Substitutions in a nanobody modelled against an Hpt domain-containing protein

The target was a bacterial Hpt domain-containing protein.

Target sequence: MTTQTVDLESLVRRRTVRVDPMIESLVPRFLENRKRDVIALKGALADGDFDTIQSLGHAMKGTGGAYGFDAISALGSEMEISGKAQDARSAGRWIQLLDKYLGKIKVLYEKVDSA

Starting nanobody, numbered sequentially along the chain: QVQLQESGGGLVQAGGSLRLSCAASGSTSSIENMGWYRQAPGKEREFVAGISRSGSTNYADSVKGRFTISRDNDTVYLQMNSLKPEDTAVYYCAAVVFLRGSPDAIPSYWGQGTQVTVSS

This is the structural model for those sequences.
Amino acid sequence: MTTQTVDLESLVRRRTVRVDPMIESLVPRFLENRKRDVIALKGALADGDFDTIQSLGHAMKGTGGAYGFDAISALGSEMEISGKAQDARSAGRWIQLLDKYLGKIKVLYEKVDSA
Amino acid sequence: QVQLQESGGGLVQAGGSLRLSCAASGSTSSIENMGWYRQAPGKEREFVAGISRSGSTNYADSVKGRFTISRDNDTVYLQMNSLKPEDTAVYYCAAVVFLRGSPDAIPSYWGQGTQVTVSS
Repeated sequence: MTTQTVDLESLVRRRTVRVDPMIESLVPRFLENRKRDVIALKGALADGDFDTIQSLGHAMKGTGGAYGFDAISALGSEMEISGKAQDARSAGRWIQLLDKYLGKIKVLYEKVDSA
Repeated sequence: QVQLQESGGGLVQAGGSLRLSCAASGSTSSIENMGWYRQAPGKEREFVAGISRSGSTNYADSVKGRFTISRDNDTVYLQMNSLKPEDTAVYYCAAVVFLRGSPDAIPSYWGQGTQVTVSS
């Protein structure tokens, strides 16, 4: 729990995500669901629906890491915070960053020995 | 809840073969992927082979061509041929469950492990 200094912009800039091969068949659906979430988040922001932003942020925060996408969990946490605060400017920034991230990542299915 | 029980480990000479089995019990209809990991002394646990509900397989590069994973309902097998001393490890069965109604939740379950020892 001492990772509060992680630079979100730096984390999202990484193109390559290393994912456990055991879940290889599940990752495409997970990522497609996140792309649908971006659409829902943009709509919620336009409607001032911060409850939806908070709820989707919470769900992403809770699931991204299990698939190996720490950036998605970190972005989910920031969206949850922004939704709670009804902070449209910050929420908009995080939604755009998630959208860009999902459009550029490459997934590698290998055990990473990076302890 | 899913419980996994490995069997088939043992001592074998280099060049030999072993067949590992892993039987799943409990809420097995939710199992999506099953597979094998191994952990050698002083090393990190590593993926060996996996098989999906549809039968799609994948393997670590170090075992391709020598190991074959297969699945019969809720039992998964690992046929290990041309064994080498570096294959010596505790082999763990794992299962990933896909929770209906929670499309992103993928809890995993592990067996107790079975020792495979390959002597030179």

All structures and binding outcomes reported here were computed, and none was measured.

Design 1 changed D to N at position 104 in CDR3 of the starting nanobody, the initial template, and was a poorer predicted binder. D104 had formed a salt bridge with target R34, hydrogen-bonded to target N33 and Y67, and rested against target F30 and T63. The variant could not be placed reliably. Asparagine is similar in size but neutral, suggesting that the charge helped anchor this pose.

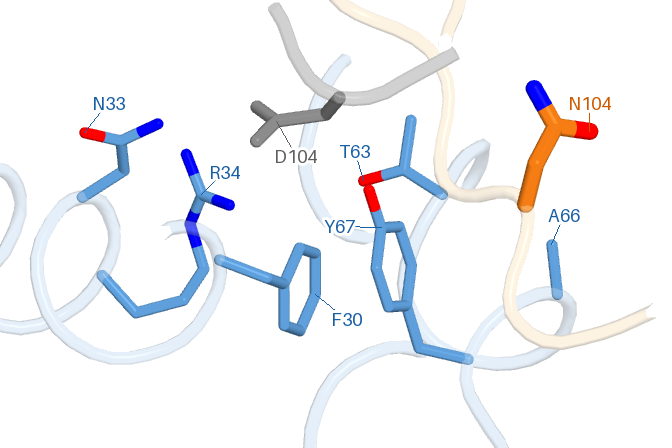
D to N at position 104, overlaid on the earlier pose near target F30, N33, R34 and Y67, with the old side chain gray, the new one orange and target residues blue. Only one of the repeated predictions is pictured each time, with dashes for its possible hydrogen bonds; a bond that most other predictions lack is treated as absent in the text.

Design 2 made three CDR1 substitutions, E to M at position 32, N to H at 33 and G to S at 35, and the modelled interaction became much weaker. In the template, E32 lay against target L26, binder N33 hydrogen-bonded to target S25 and the M22 backbone, and G35 grazed M22. No dependable pose emerged, and the effects could not be separated.

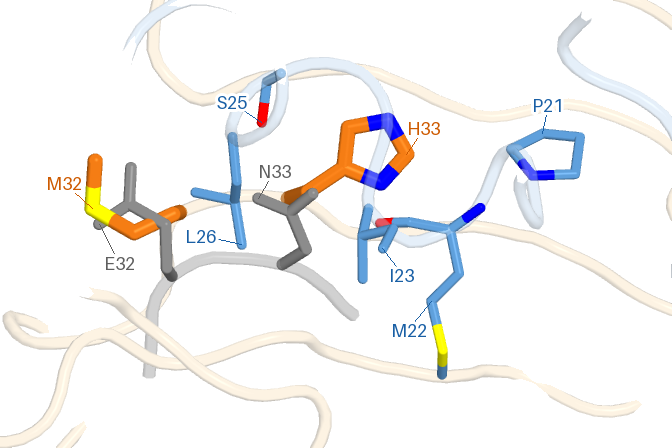
N to H at position 33 and E to M at 32, beside target M22, S25 and L26.

Design 3, D to G at position 104, was inferior by the score. Glycine has no side chain to pair with target R34 and only brushed target I23 and A66. The nanobody shifted, gaining a backbone hydrogen bond from A105 to target A66, but its I106 left target Y67 and its E44 approached the like-charged target D113.

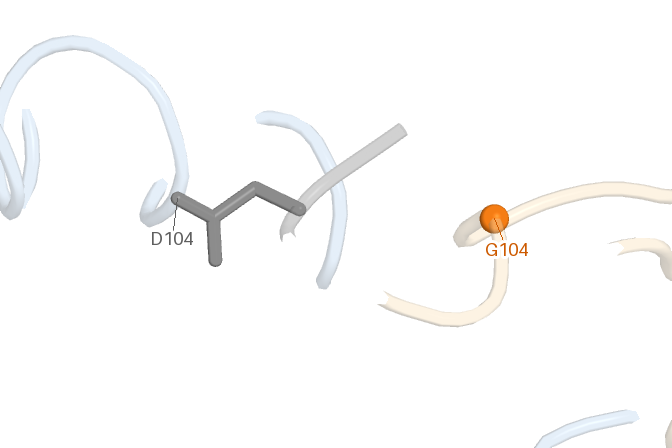
D to G at position 104, with the old binder overlaid on the new pose and no target residue near enough to draw.

With D to Q at position 104, design 4 left predicted binding about unchanged, and the template was kept. In a shifted pose, glutamine hydrogen-bonded to the backbone of target R18, D20 and G65, while binder F98 settled against target I23, L26 and A66. These contacts may have compensated for the lost salt bridge.

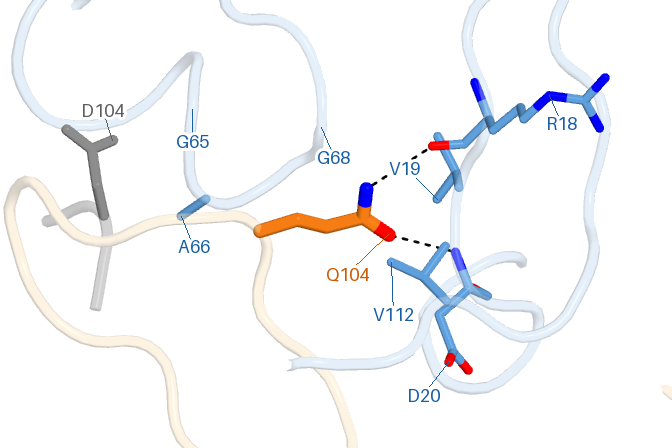
D to Q at position 104 near target R18, V19, D20 and G65, with the old binder overlaid on the new pose.

Design 5 combined S to L at position 52 in CDR2 with A to V at 94 and D to N at 104 in CDR3, giving a far poorer predicted binder with no reliable pose. Binder S52 and A94 had only skimmed target S25 and M22, respectively. The substitution at 104 was already unfavorable alone, and the larger side chains may have added crowding.

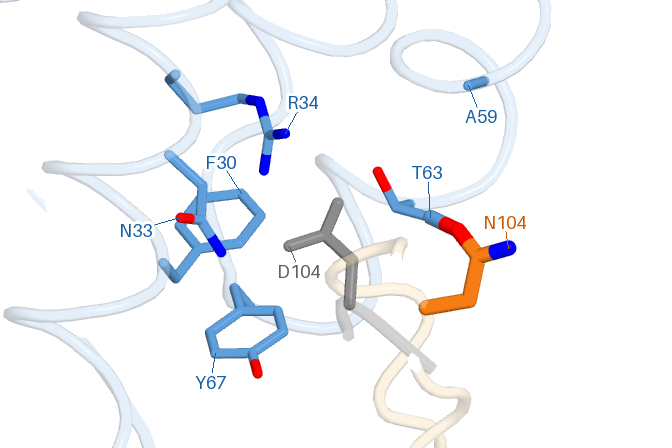
D to N at position 104, with target F30, N33, R34 and Y67.

In design 6, N to K at position 33, N to F at 58 and I to K at 106 greatly weakened the modelled interaction, leaving the pose uncertain. Binder N33 and the CDR2 residue N58 had hydrogen-bonded along target P21 to S25, and I106 had nestled against target I23 and Y67. Removing two amides and bringing a charge to a hydrophobic patch could each have contributed.

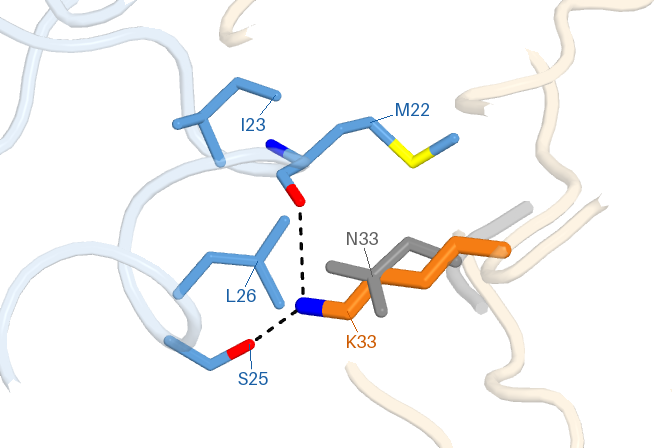
N to K at position 33, beside target M22, I23, S25 and L26.

Design 7, P to S at position 103 in CDR3, was a better predicted binder and became the template. Proline had made only glancing contact with target N33 and Y67, whereas serine lay against target A59 and formed a backbone hydrogen bond to target T63. Removing the ring frees a backbone NH and may have let the loop settle. The gain came although binder D104 left target F30 and binder R100 neared the like-charged target R29.

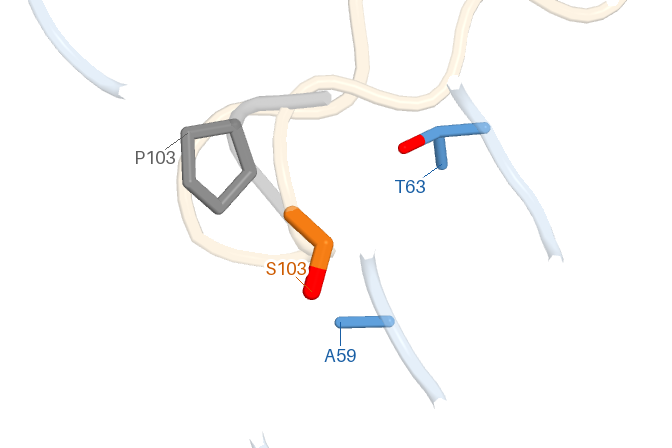
P to S at position 103 near target A59 and T63, with the old binder overlaid on the new pose.

Design 8 changed S to I at position 52 and was markedly inferior by the score. Like serine, isoleucine made little contact with target S25, but the pose moved. Binder N33 lost its hydrogen bond to S25 and binder E46 left target K111, while CDR3 gained contacts with target F30, N33 and Y67. The branched side chain may have fitted poorly, though the contacts did not explain so large a decline.

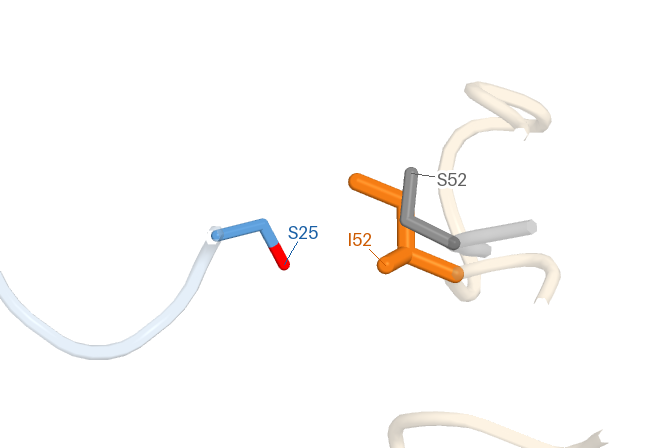
S to I at position 52, next to target S25.

Design 9 carried E to D at position 32, R to L at 100 and D to H at 104, and its modelled interaction was much weaker. Leucine removed the positive charge near target R29, but aspartate shortened the side chain that met target L26, and histidine lacked the negative charge that paired with target R34. With no trustworthy pose, these explanations remained tentative.

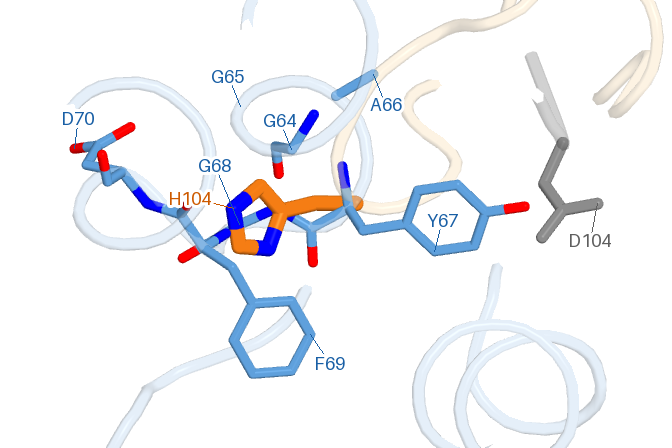
D to H at position 104, overlaid on the earlier pose near target G64 to D70.

Design 10, with N to G at position 33, R to N at 100 and I to Y at 106, was a much poorer predicted binder and could not be positioned with confidence. Glycine removed the amide facing target M22 and S25, and tyrosine may have been too large for the site among target I23, A66 and Y67. Any benefit of neutralizing position 100 was hidden.

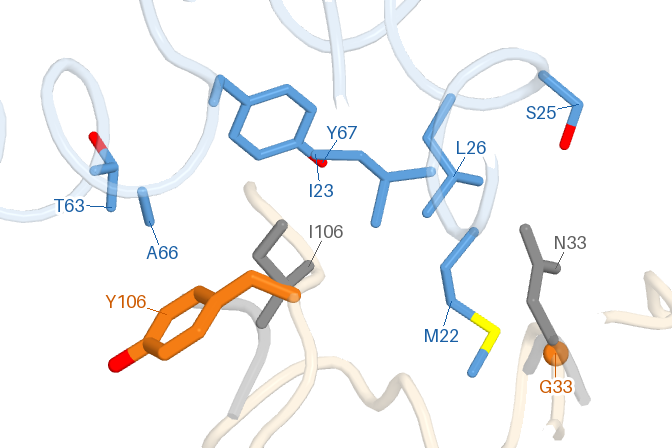
I to Y at position 106 and N to G at 33, with target M22, I23, S25, A66 and Y67.

In design 11, G to D at position 35, S to N at 52 and F to Y at 98 sharply weakened the modelled interaction, and no binding mode was settled. Aspartate introduced a charge where glycine had bordered the hydrophobic target M22, a plausible liability. However, the side chains near target S25 (position 52) and R29 (position 98) grew at the same time.

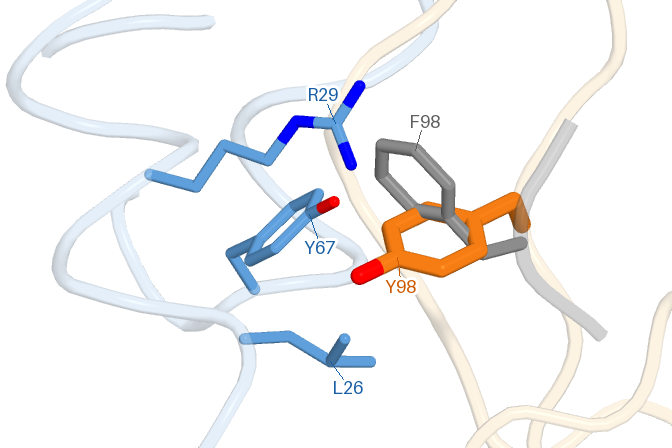
F to Y at position 98, overlaid on the earlier pose near target L26, R29 and Y67.

Design 12 made the CDR3 substitutions F to Y at position 98, R to K at 100 and I to A at 106, and was inferior by the score. Neither tyrosine nor lysine kept a lasting target contact. Alanine only grazed target A66, where isoleucine had also reached I23 and Y67. The pose shifted, and binder S103 and D104 lost their backbone hydrogen bonds to target T63 and Y67, consistent with a less well-supported loop.

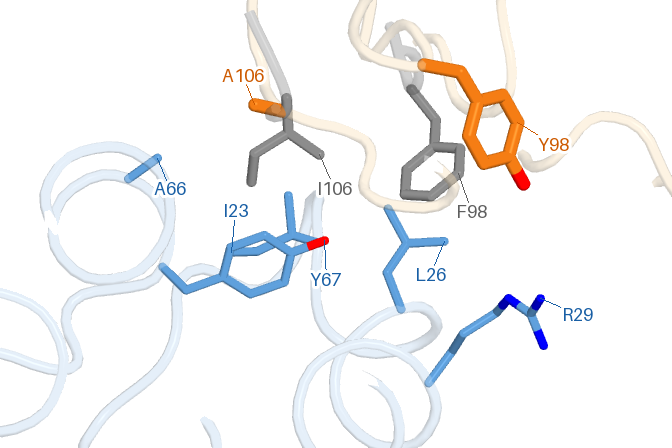
I to A at position 106 and F to Y at 98, with target I23, R29, A66 and Y67.

Design 13 introduced N to Y at position 33, G to Y at 35 and I to W at 106, producing a far poorer predicted binder without a credible pose. The aromatic rings replaced smaller residues facing target M22, S25 and the I23/Y67 patch, so crowding was a likely cause.

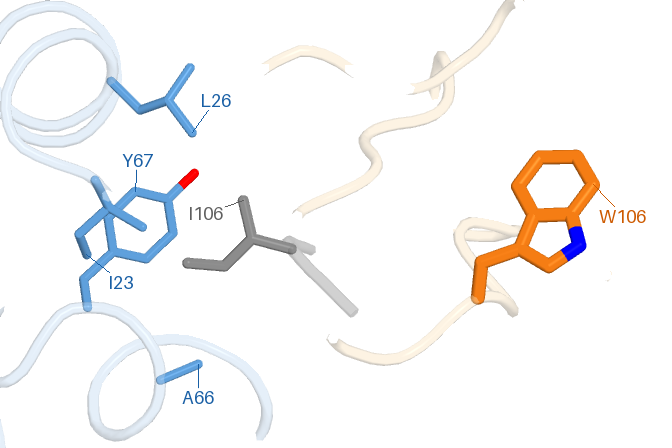
I to W at position 106, overlaid on the earlier pose near target I23, L26, A66 and Y67.

With S to Y at position 102, A to P at 105 and I to L at 106, design 14 strengthened the modelled interaction and replaced the template. Serine had made no persistent contact, whereas tyrosine lay against target A59 and T63, small residues that can accommodate a ring. P105 made a backbone hydrogen bond to target Y67, and L106 met target T63 instead of I23, A66 and Y67. In the shifted pose, binder S103 hydrogen-bonded to target R34 and D104 regained target F30, although side-chain bonds to target E24 and S25 were lost. No single substitution could be credited.

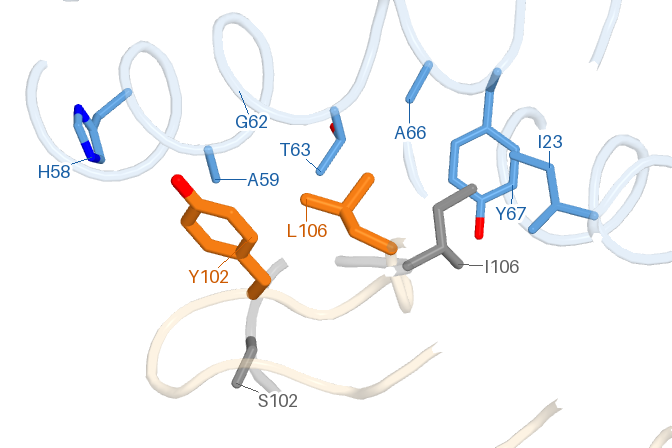
I to L at position 106 and S to Y at 102, with target I23, A59, T63 and Y67.

Design 15 changed V to A at position 97, L to R at 99 and S to G at 108, was superior by the score, and was carried forward. None of these CDR3 positions held a stable target contact before or after. Binder P107 gained contact with target A66, while framework Y37 lost its packing against target D20. The contacts did not explain the gain, which may have reflected loop shape.

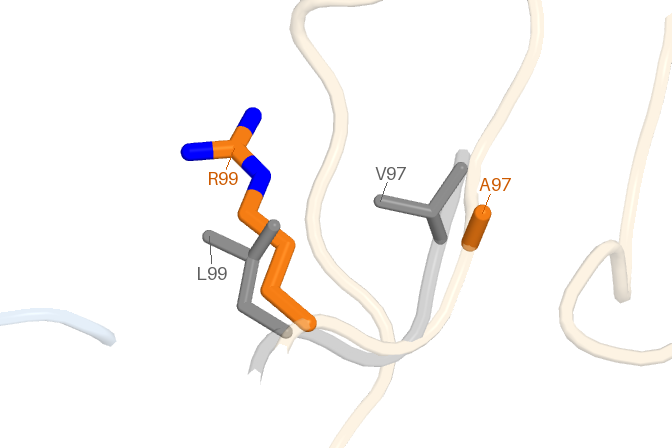
V to A at position 97 and L to R at 99, with no target residue near enough to draw.

Design 16, G to R at position 35, made the modelled interaction much weaker. Arginine pressed against target M22, which glycine had only skirted. However, binder N33 and N58 lost their hydrogen bonds to the backbone of target M22 and P21, respectively, and framework F47 left P21. The long side chain probably occupied space needed for this close approach.

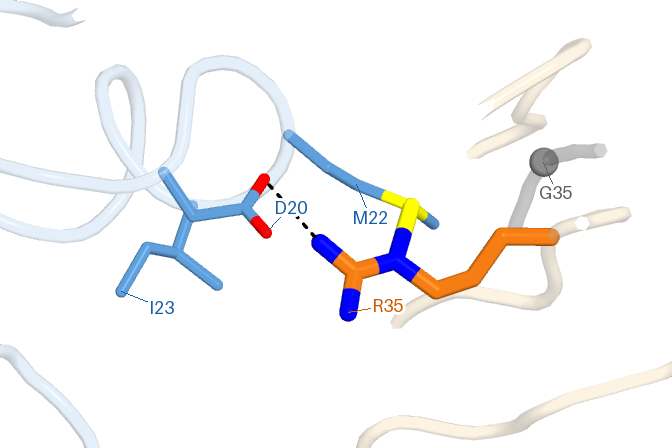
G to R at position 35, beside target D20, M22 and I23.

Design 17 combined N to G at position 58, Y to D at 102 and D to L at 104, and was a far poorer predicted binder with an unresolved pose. The substitutions removed the amide bonded to target P21, the ring covering target A59, G62 and T63, and the carboxylate paired with target R34. Their separate costs were unknown.

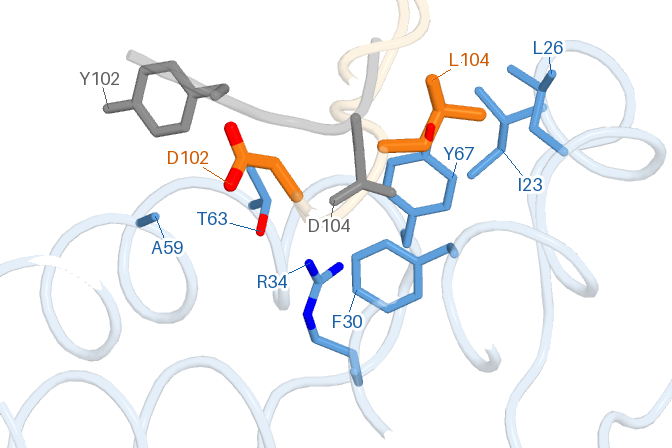
D to L at position 104 and Y to D at 102, overlaid on the earlier pose near target F30, R34, A59 and T63.

In design 18, A to K at position 94, F to T at 98 and P to A at 105 gave a variant greatly inferior by the score. Lysine gained a salt bridge with target D20 and contact with M22, while threonine lost a faint contact with target R29. Alanine kept the backbone bond to target Y67 but lost proline's contact with L26. Binder Y102 also left target G62, and D104 no longer lay against Y67. The new ion pair apparently could not offset a looser CDR3 fit.

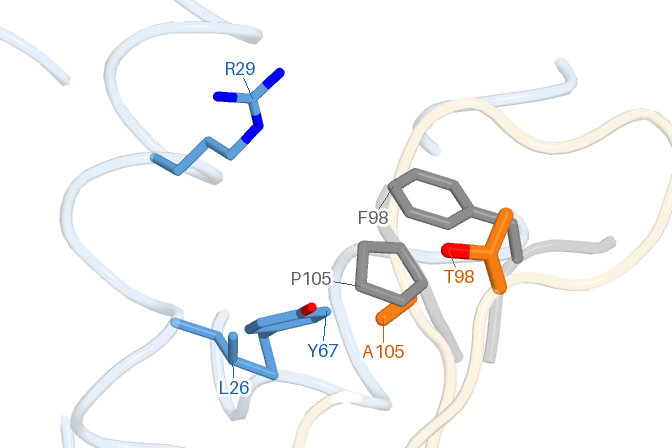
P to A at position 105 and F to T at 98, with target L26, R29 and Y67.

Design 19, P to Y at position 105, weakened the modelled interaction. Tyrosine retained the contact with target L26 and the backbone bond to Y67, and also reached R29, but neighboring binder D104 lost its packing against Y67. The same loss had accompanied alanine at 105, suggesting that proline's rigidity helped position the loop.

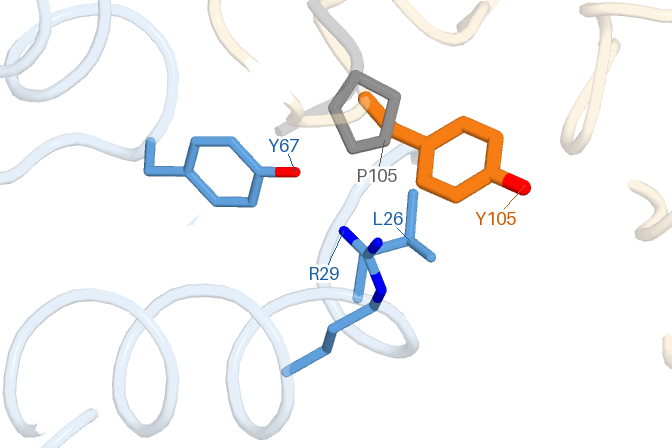
P to Y at position 105, beside target L26, R29 and Y67.

Design 15 was the best overall, with a confidently modelled interface and far stronger predicted binding than the starting nanobody. It retained the substitutions of designs 7 and 14 along with its own, all in CDR3.

Final sequence: QVQLQESGGGLVQAGGSLRLSCAASGSTSSIENMGWYRQAPGKEREFVAGISRSGSTNYADSVKGRFTISRDNDTVYLQMNSLKPEDTAVYYCAAVAFRRGYSDPLPGYWGQGTQVTVSS

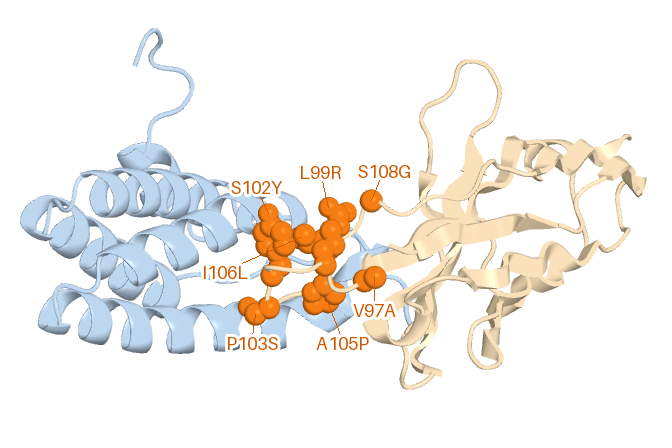
The final complex, with the target pale blue, the binder pale orange and side chains that differ from the start as orange spheres.

Overall, the predictions favored a binder that held two regions of this target. Around target D20 to L26, they favored aromatic Y37 and F47 and hydrophobic V96 against M22, the amides of binder N33 and N58 bonded to the target backbone, and room left by glycine at 35. At the adjoining helices, they favored an acidic side chain at 104 for target R34 and N33, serine at 103, and proline at 105 beside target L26 and Y67. A ring at 102 over target A59 to T63 and a medium-sized aliphatic residue at 106 were also favored, although these were introduced only in combination.

The predictions argued against bulk at positions 35 and 52, against replacing P105, and against removing the charge at 104, where only glutamine broke even, in a different pose. Added contacts were not favored when they disturbed the surrounding hydrogen bonds and packing.